Antibody variable domains against a Paenibacillus head-to-tail stopper

The target was the head-to-tail stopper from Paenibacillus.

Target sequence: MPMGISLRQQVTVYPPDSDDPNNPTPDSDPFKLRCRFQEGTEVVSDQHGREVVSSAQIFLDKFANVSAASEYEYVDETGAARRYTTVTTARKRWLNGKTILTVVYVK

Starting heavy and light chains, each numbered sequentially: VH: EVQLVQSGAEVKKPGSSVKVSCKASGYTFIDHYMHWVRQAPGQGLEWIGEIDPYDGIPNYNQKFKDRATLTVDKSTSTAYMELSSLRSEDTAVYYCAREYWEGGQILGLDIWGQGTLVTVSS VL: DIQMTQSPSSVSASVGDRVTITCKASQGIYSLLAWYQQKPGKSPKLLIYAGNNRASGVPSRFSDSGSGTDFTLTISSLQPEDFATYFCQQYRSLPYTFGGGTKVEIK

The predicted pose of the binder on its target:
Amino acid sequence: MPMGISLRQQVTVYPPDSDDPNNPTPDSDPFKLRCRFQEGTEVVSDQHGREVVSSAQIFLDKFANVSAASEYEYVDETGAARRYTTVTTARKRWLNGKTILTVVYVK
Amino acid sequence: EVQLVQSGAEVKKPGSSVKVSCKASGYTFIDHYMHWVRQAPGQGLEWIGEIDPYDGIPNYNQKFKDRATLTVDKSTSTAYMELSSLRSEDTAVYYCAREYWEGGQILGLDIWGQGTLVTVSS
Amino acid sequence: DIQMTQSPSSVSASVGDRVTITCKASQGIYSLLAWYQQKPGKSPKLLIYAGNNRASGVPSRFSDSGSGTDFTLTISSLQPEDFATYFCQQYRSLPYTFGGGTKVEIK
Repeated sequence: MPMGISLRQQVTVYPPDSDDPNNPTPDSDPFKLRCRFQEGTEVVSDQHGREVVSSAQIFLDKFANVSAASEYEYVDETGAARRYTTVTTARKRWLNGKTILTVVYVK
Repeated sequence: EVQLVQSGAEVKKPGSSVKVSCKASGYTFIDHYMHWVRQAPGQGLEWIGEIDPYDGIPNYNQKFKDRATLTVDKSTSTAYMELSSLRSEDTAVYYCAREYWEGGQILGLDIWGQGTLVTVSS
Repeated sequence: DIQMTQSPSSVSASVGDRVTITCKASQGIYSLLAWYQQKPGKSPKLLIYAGNNRASGVPSRFSDSGSGTDFTLTISSLQPEDFATYFCQQYRSLPYTFGGGTKVEIK
């Protein structure tokens, strides 16, 4: 499937104990996603309408298996690993006018 | 139908370079990362690096970054691995391998080329 | 780098036997591990990925168990076509690394 954007970085996704906050499950194995990781401070609205500050955006395939409670580990170019929490997610059309991406705003 | 067909065996002298080709068919070349892995005689597998054929930007195992060059030619659906300053310990079978993925998730290497034996001897 | 240690280096078995192969990672890799089969003179073939997920066309007699650092590939009833060398591979961290291999031979 042509993505129309290079997703050459990787993140490790740590799913929540469950996708349902009222019915947690004990084990969700982390998995690796191809991504574009972009640092940048933005003020975004969360699912509850609150303004929150995100420190980075993670661009993913439109079918990426992520949830609002997922956490992410990104290893930067220096080898430093950092852990991020989800602020909100969105579907976005990329600059080529055709590609739909999942964007996770993280802090 | 999904195939990776590599160039033929090579015999090289120490200090020289080798360039191995890997022609892809049966799938959309730019949709899957291409990896390069080698296997020395009687030894295990060693990851050399990967390349995104969409933009041609490689990522190398640090062990090889000063000697390995990964490139692609999108018009012929062909990936290339060049290794310079060859030594006898570079004698190995070199494989290209396609990254298996679903929904952006990395799931291993599902299609491998047949391998290219590179022998480095004086 | 994450070191992958496989054992045994070889095993002699008869058709119908249950064969187990272990793979140990030098640090936690969750379930970010793949298994490959390689027959003499052939390239590796993906068997299992991301825990116990069989690649297309892989028989159900192949399974994986374990997480974290200790993993086991099991062939529940060895068939003549299963005599081969088996490798594990971690994809938790770059560089990707492989186990040393386990040769399964006919007794």

All structures and binding outcomes described here were computational estimates, and none was measured.

1. Heavy Y54W/Q105F with light Y91Q was predicted to destabilize the complex severely. Heavy Tyr54 had lain along target Gly4, Ile5 and Ser6, hydrogen bonding to the Gly4 backbone. Heavy Gln105 had rested on target Phe31 and Leu33, while light Tyr91 only grazed target Lys32. The variant could not be placed reliably on the target, so the blame could not be divided, and the starting design remained the parent sequence.

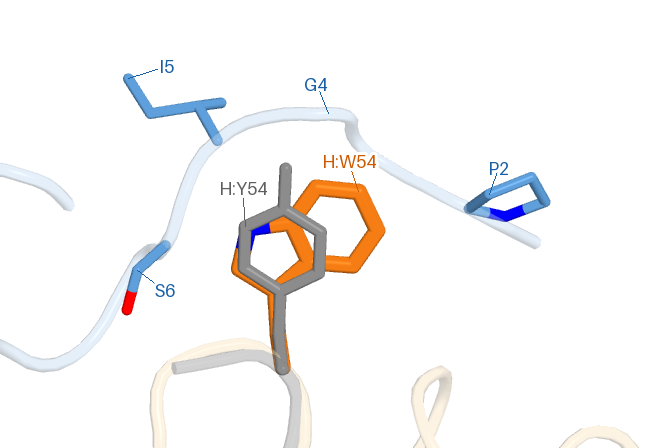
Heavy Y54W overlaid on the parent pose near target Pro2, Gly4, Ile5 and Ser6, with the old side chain gray, the new one orange and target residues blue. Here and below, any dashes link polar atoms that lie close in one sampled model; the description keeps to bonds found in a majority of the models.

2. With heavy Y33T and light L94N, predicted affinity fell. The heavy Tyr33 side chain had lain against target Arg8 and Arg34 and hydrogen bonded to the backbone of target Leu7, whereas light Leu94 scarcely reached target Gln10. Threonine was probably too short for the same contacts, but without a dependable model of the complex, the light replacement was just as open to suspicion.

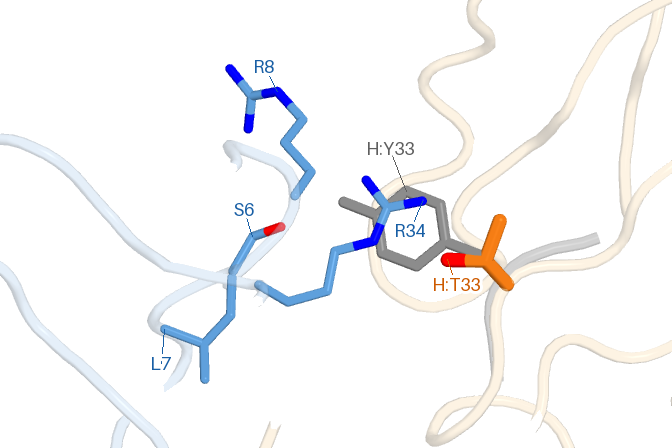
Heavy Y33T beside target Ser6, Leu7, Arg8 and Arg34.

3. Pairing heavy G104N with light L32G lowered predicted affinity sharply. Heavy Gly104 had shared a main-chain hydrogen bond with target Arg34, and light Leu32 had covered target Phe31 and Lys32. No clear binding mode emerged. Asparagine may have strained a loop conformation that suited glycine, or removing the leucine side chain may have cost useful nonpolar contact.

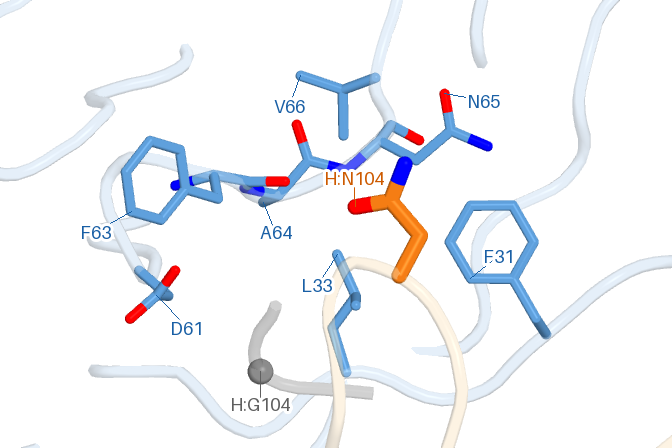
Heavy G104N superimposed on the parent pose, with target residues including Phe31, Leu33, Asp61 and Phe63.

4. Heavy Y33I/I106R was predicted to destabilize the complex strongly, and its orientation was uncertain. Besides removing the ring at heavy position 33, this round altered heavy Ile106, which had nestled among target Gln10, Lys32 and Arg34 and bonded to Lys32 backbone to backbone. Isoleucine suited the aliphatic stems of those side chains, whereas arginine would plausibly have brought a positive charge too near the basic ones.

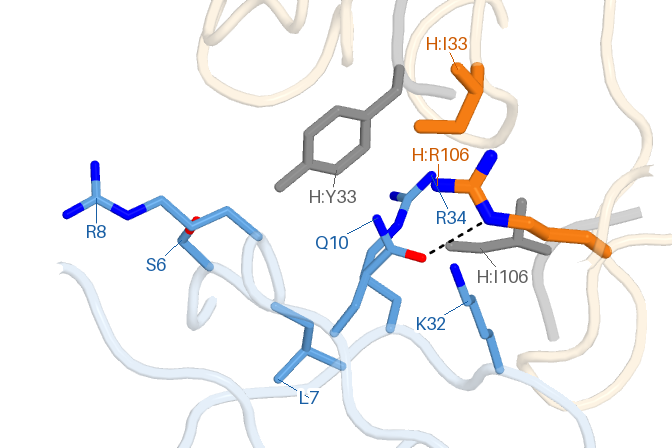
Heavy Y33I/I106R with target Ser6, Leu7, Arg8, Gln10, Lys32 and Arg34.

5. Predicted affinity fell for heavy Y54I/G104Y. Isoleucine lacked a group to replace the hydrogen bond from heavy Tyr54 to target Gly4, and tyrosine added bulk where heavy Gly104 had met the backbone of target Arg34. The modelled arrangement was unreliable, though a second loss involving this glycine suggested that a side chain there was unwelcome.

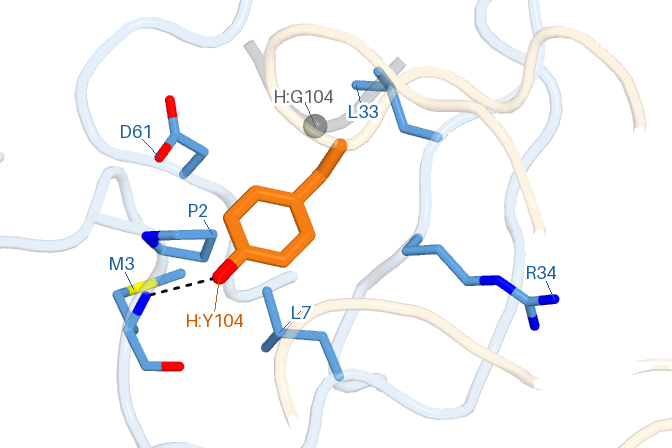
Heavy G104Y among target Pro2, Met3, Leu7, Leu33, Arg34 and Asp61.

6. Light L32F/L94N brought a large fall in predicted affinity and no well-defined complex. A rigid ring may have fitted poorly where light Leu32 had met target Phe31 and Lys32. However, light L94N had also been present in round 2, so it could not be cleared, despite the marginal contact of light Leu94 with target Gln10.

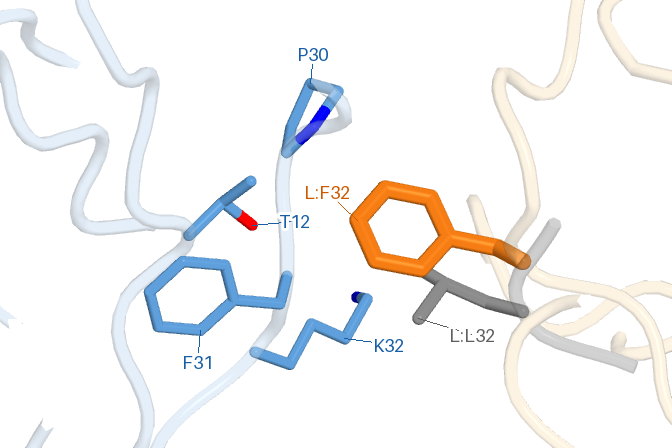
Light L32F next to target Thr12, Pro30, Phe31 and Lys32.

7. The heavy H35M/D55S replacements were predicted to destabilize the complex greatly. Heavy Asp55 had made a hydrogen bond to target Ser6 and a salt bridge to target Arg8, while heavy His35 only brushed target Arg34. Neutral serine could not supply that salt bridge, a reasonable explanation, although the variant gave no trustworthy structure and the methionine might also have mattered.

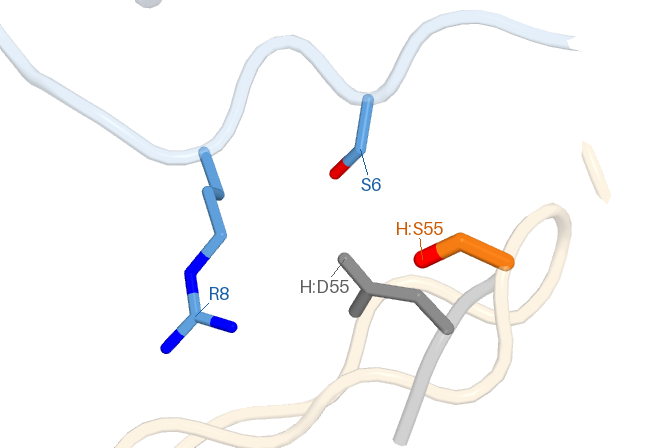
Heavy D55S with target Ser6 and Arg8.

8. With heavy Y54L/G103R, predicted affinity rose, and this variant became the parent sequence. Heavy Leu54 still lay along target Gly4, Ile5 and Ser6, although the tyrosine's hydrogen bond was gone. Heavy Gly103 had only skimmed target Leu33, Asp61, Phe63 and Ala64, but arginine settled against Phe63, an aromatic surface suited to its long stem and flat cationic tip. Heavy Gln105 meanwhile lost contact with target Leu33. The new packing may have outweighed these losses, though neither replacement was tested alone.

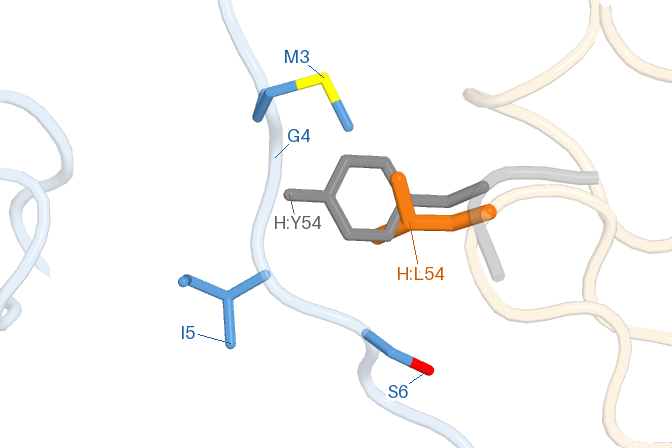
Heavy Y54L alongside target Met3, Gly4, Ile5 and Ser6.

9. Heavy Y33P with light S31I was predicted to stabilize the complex greatly, and both were carried forward. In the parent sequence, heavy Tyr33 had hydrogen bonded to the backbone of target Leu7 and Arg8 and leaned on Arg8 and Arg34. Proline kept only the Arg34 contact, while heavy Asp52 gained packing against target Arg8. Light Ile31 stayed against target Asp29 but gave up the serine's hydrogen bond to it. These contacts did not readily explain so large a gain; proline may have stiffened its loop, or isoleucine may have buried more surface.

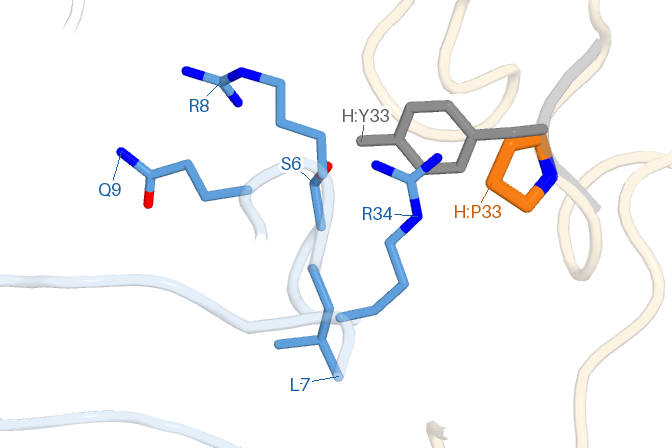
Heavy Y33P near target Ser6, Leu7, Arg8, Gln9 and Arg34.

10. Heavy H32Y/Q105E left predicted affinity essentially unchanged, and the parent sequence was retained. Neither histidine nor tyrosine at heavy position 32 engaged the target consistently. Heavy Glu105 lay on target Phe31 as glutamine had, which fitted a contact depending more on their shared shape than on charge.

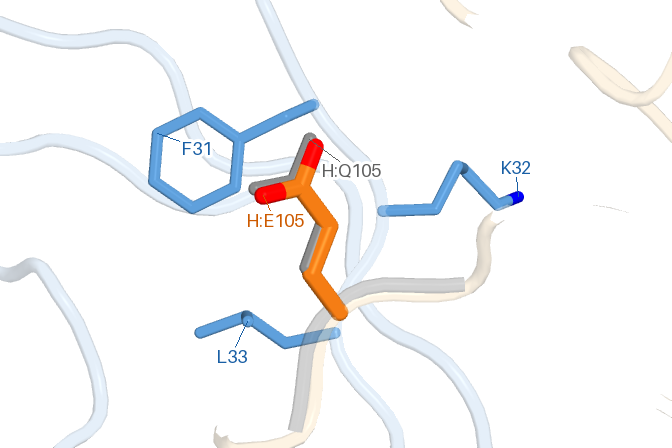
Heavy Q105E beside target Phe31, Lys32 and Leu33.

11. Combining heavy D55E with light S93L lowered predicted affinity. Heavy Glu55 still touched target Ser6 but lost both the hydrogen bond to it and the salt bridge to target Arg8, suggesting that the extra methylene misplaced the carboxylate. Light Leu93 made only glancing contact with target Val75, where serine had had no regular partner, and light Arg92 lost a hydrogen bond to target Tyr14.

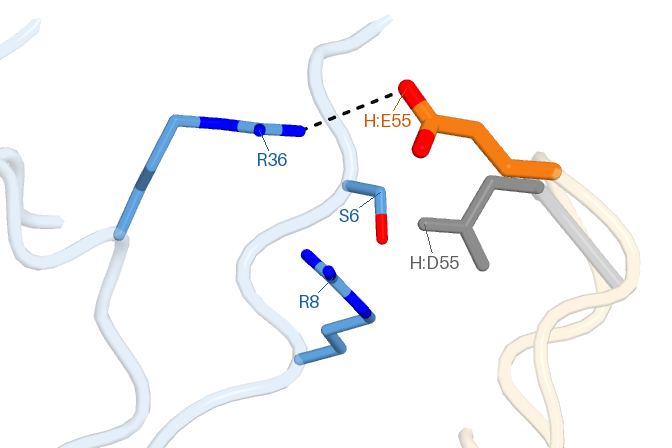
Heavy D55E with target Ser6, Arg8 and Arg36.

12. Predicted affinity fell steeply with heavy E99Q and light R92K. Heavy Glu99 had formed a salt bridge with target Arg34. Light Arg92 had formed another with target Glu73, hydrogen bonded to target Tyr14 and used its backbone to bond to target Lys32. The new contacts could not be assigned, but glutamine lacked the charge and lysine the branched guanidinium group, so either modest change could have disrupted this network.

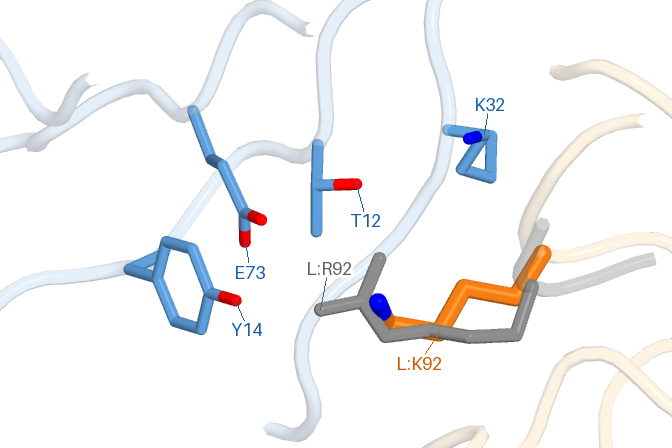
Light R92K laid over the parent pose, with target Thr12, Tyr14, Lys32 and Glu73.

13. Heavy Q105Y/I106D with light L32W was predicted to destabilize the complex severely and yielded no credible docking. All three original residues had touched target Phe31 or Lys32. Two larger rings may have crowded that strand, and aspartate, although complementary in charge to target Lys32 and Arg34, removed the nonpolar surface of heavy Ile106.

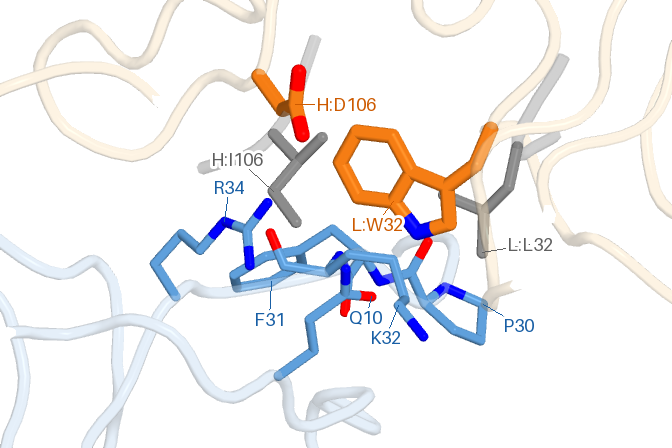
Light L32W and heavy I106D overlaid on the parent pose near target Gln10, Pro30, Phe31, Lys32 and Arg34.

14. For heavy I106R with light I31V/R92T, predicted affinity dropped far below that of the parent sequence. The binding geometry was unresolved. Arginine again replaced the isoleucine beside target Lys32 and Arg34, threonine could not reproduce the salt bridge from light Arg92 to target Glu73, and valine shortened the side chain resting on target Asp29. Any of these could have contributed.

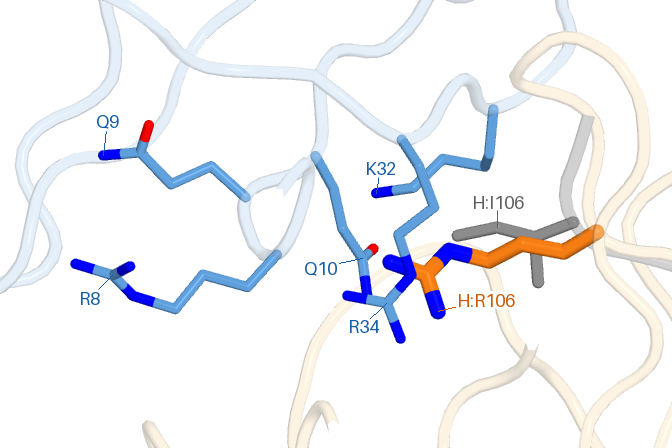
Heavy I106R superimposed on the parent pose, with target Arg8, Gln9, Gln10, Lys32 and Arg34.

15. Heavy W101V/Q105E/L109F was predicted to stabilize the complex and became the parent sequence. Valine gave up the faint contact of heavy Trp101 with target Asp61, heavy Glu105 stayed on target Phe31, and heavy position 109 had no persistent target contact before or after. Elsewhere, the backbone of light Tyr91 gained a hydrogen bond to target Lys32. Since heavy Q105E had been part of a neutral pair in round 10, the other replacements may have helped indirectly by adjusting how the loops sat.

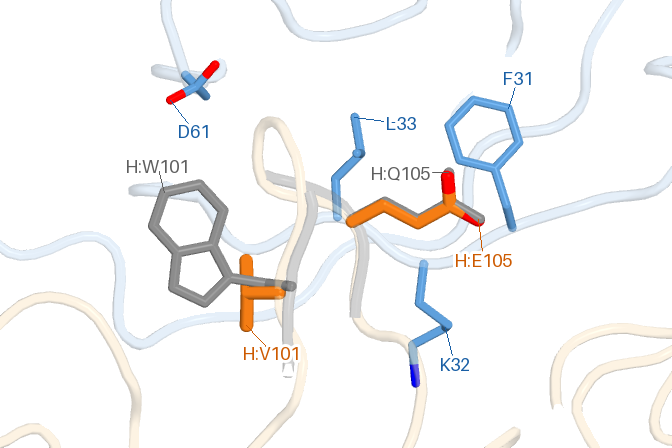
Heavy W101V/Q105E with target Phe31, Lys32, Leu33 and Asp61.

16. With heavy R103L/I106R, predicted affinity fell sharply, and the antibody found no convincing position. Heavy Arg103 had lain on target Phe63, and heavy Ile106 against target Gln10, Lys32 and Arg34. Every variant containing heavy I106R had fared much worse, consistent with crowding or charge repulsion, although the leucine's share remained unknown.

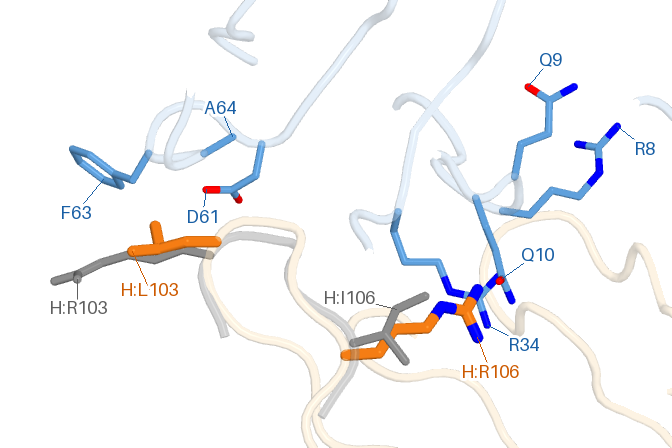
Heavy R103L/I106R laid over the parent pose, with target residues including Gln10, Arg34, Asp61 and Phe63.

The best design came from round 15 and carried heavy Y33P/Y54L/W101V/G103R/Q105E/L109F with light S31I. Its predicted affinity was far above that of the starting design, and its interface was modelled with confidence.

Final sequences: VH: EVQLVQSGAEVKKPGSSVKVSCKASGYTFIDHPMHWVRQAPGQGLEWIGEIDPLDGIPNYNQKFKDRATLTVDKSTSTAYMELSSLRSEDTAVYYCAREYVERGEILGFDIWGQGTLVTVSS VL: DIQMTQSPSSVSASVGDRVTITCKASQGIYILLAWYQQKPGKSPKLLIYAGNNRASGVPSRFSDSGSGTDFTLTISSLQPEDFATYFCQQYRSLPYTFGGGTKVEIK

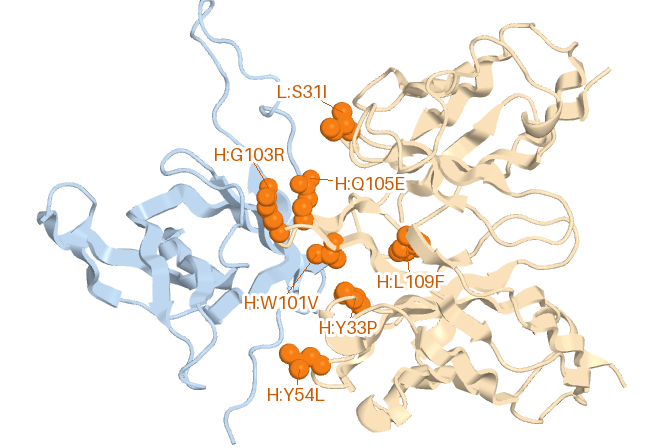
The whole final complex, with the target pale blue, the antibody pale orange and side chains that differ from the start shown as orange spheres.

The predictions favored a binder that met this target's charges with precisely placed partners: heavy Glu50 and Glu99 for target Arg34, heavy Asp55 for target Arg8, and light Arg92 for target Glu73. Hydrogen bonds surrounded these pairs, linking heavy Asp52 and Asp55 to target Ser6, light Arg92 to target Thr12 and Tyr14, light Tyr30 to target Tyr14, and light Tyr96 to target Gln10.

Along the target strand from Phe31 to Arg34, they favored main-chain pairing through heavy Gly104 and Ile106, with medium-sized aliphatic side chains at heavy 106 and light 32. The surrounding positions were more adaptable. The improved combinations placed heavy Leu54 along target Gly4 to Ser6, heavy Pro33 on target Arg34, heavy Arg103 on target Phe63 and light Ile31 on target Asp29, even at the cost of hydrogen bonds.

Because replacements always came in groups, the rules for single positions remained inferences. Within that limit, the predictions argued against charge of either sign at heavy 106, a side chain at heavy 104, glycine or an aromatic ring at light 32, and even conservative changes to the salt-bridging heavy Asp55, heavy Glu99 and light Arg92.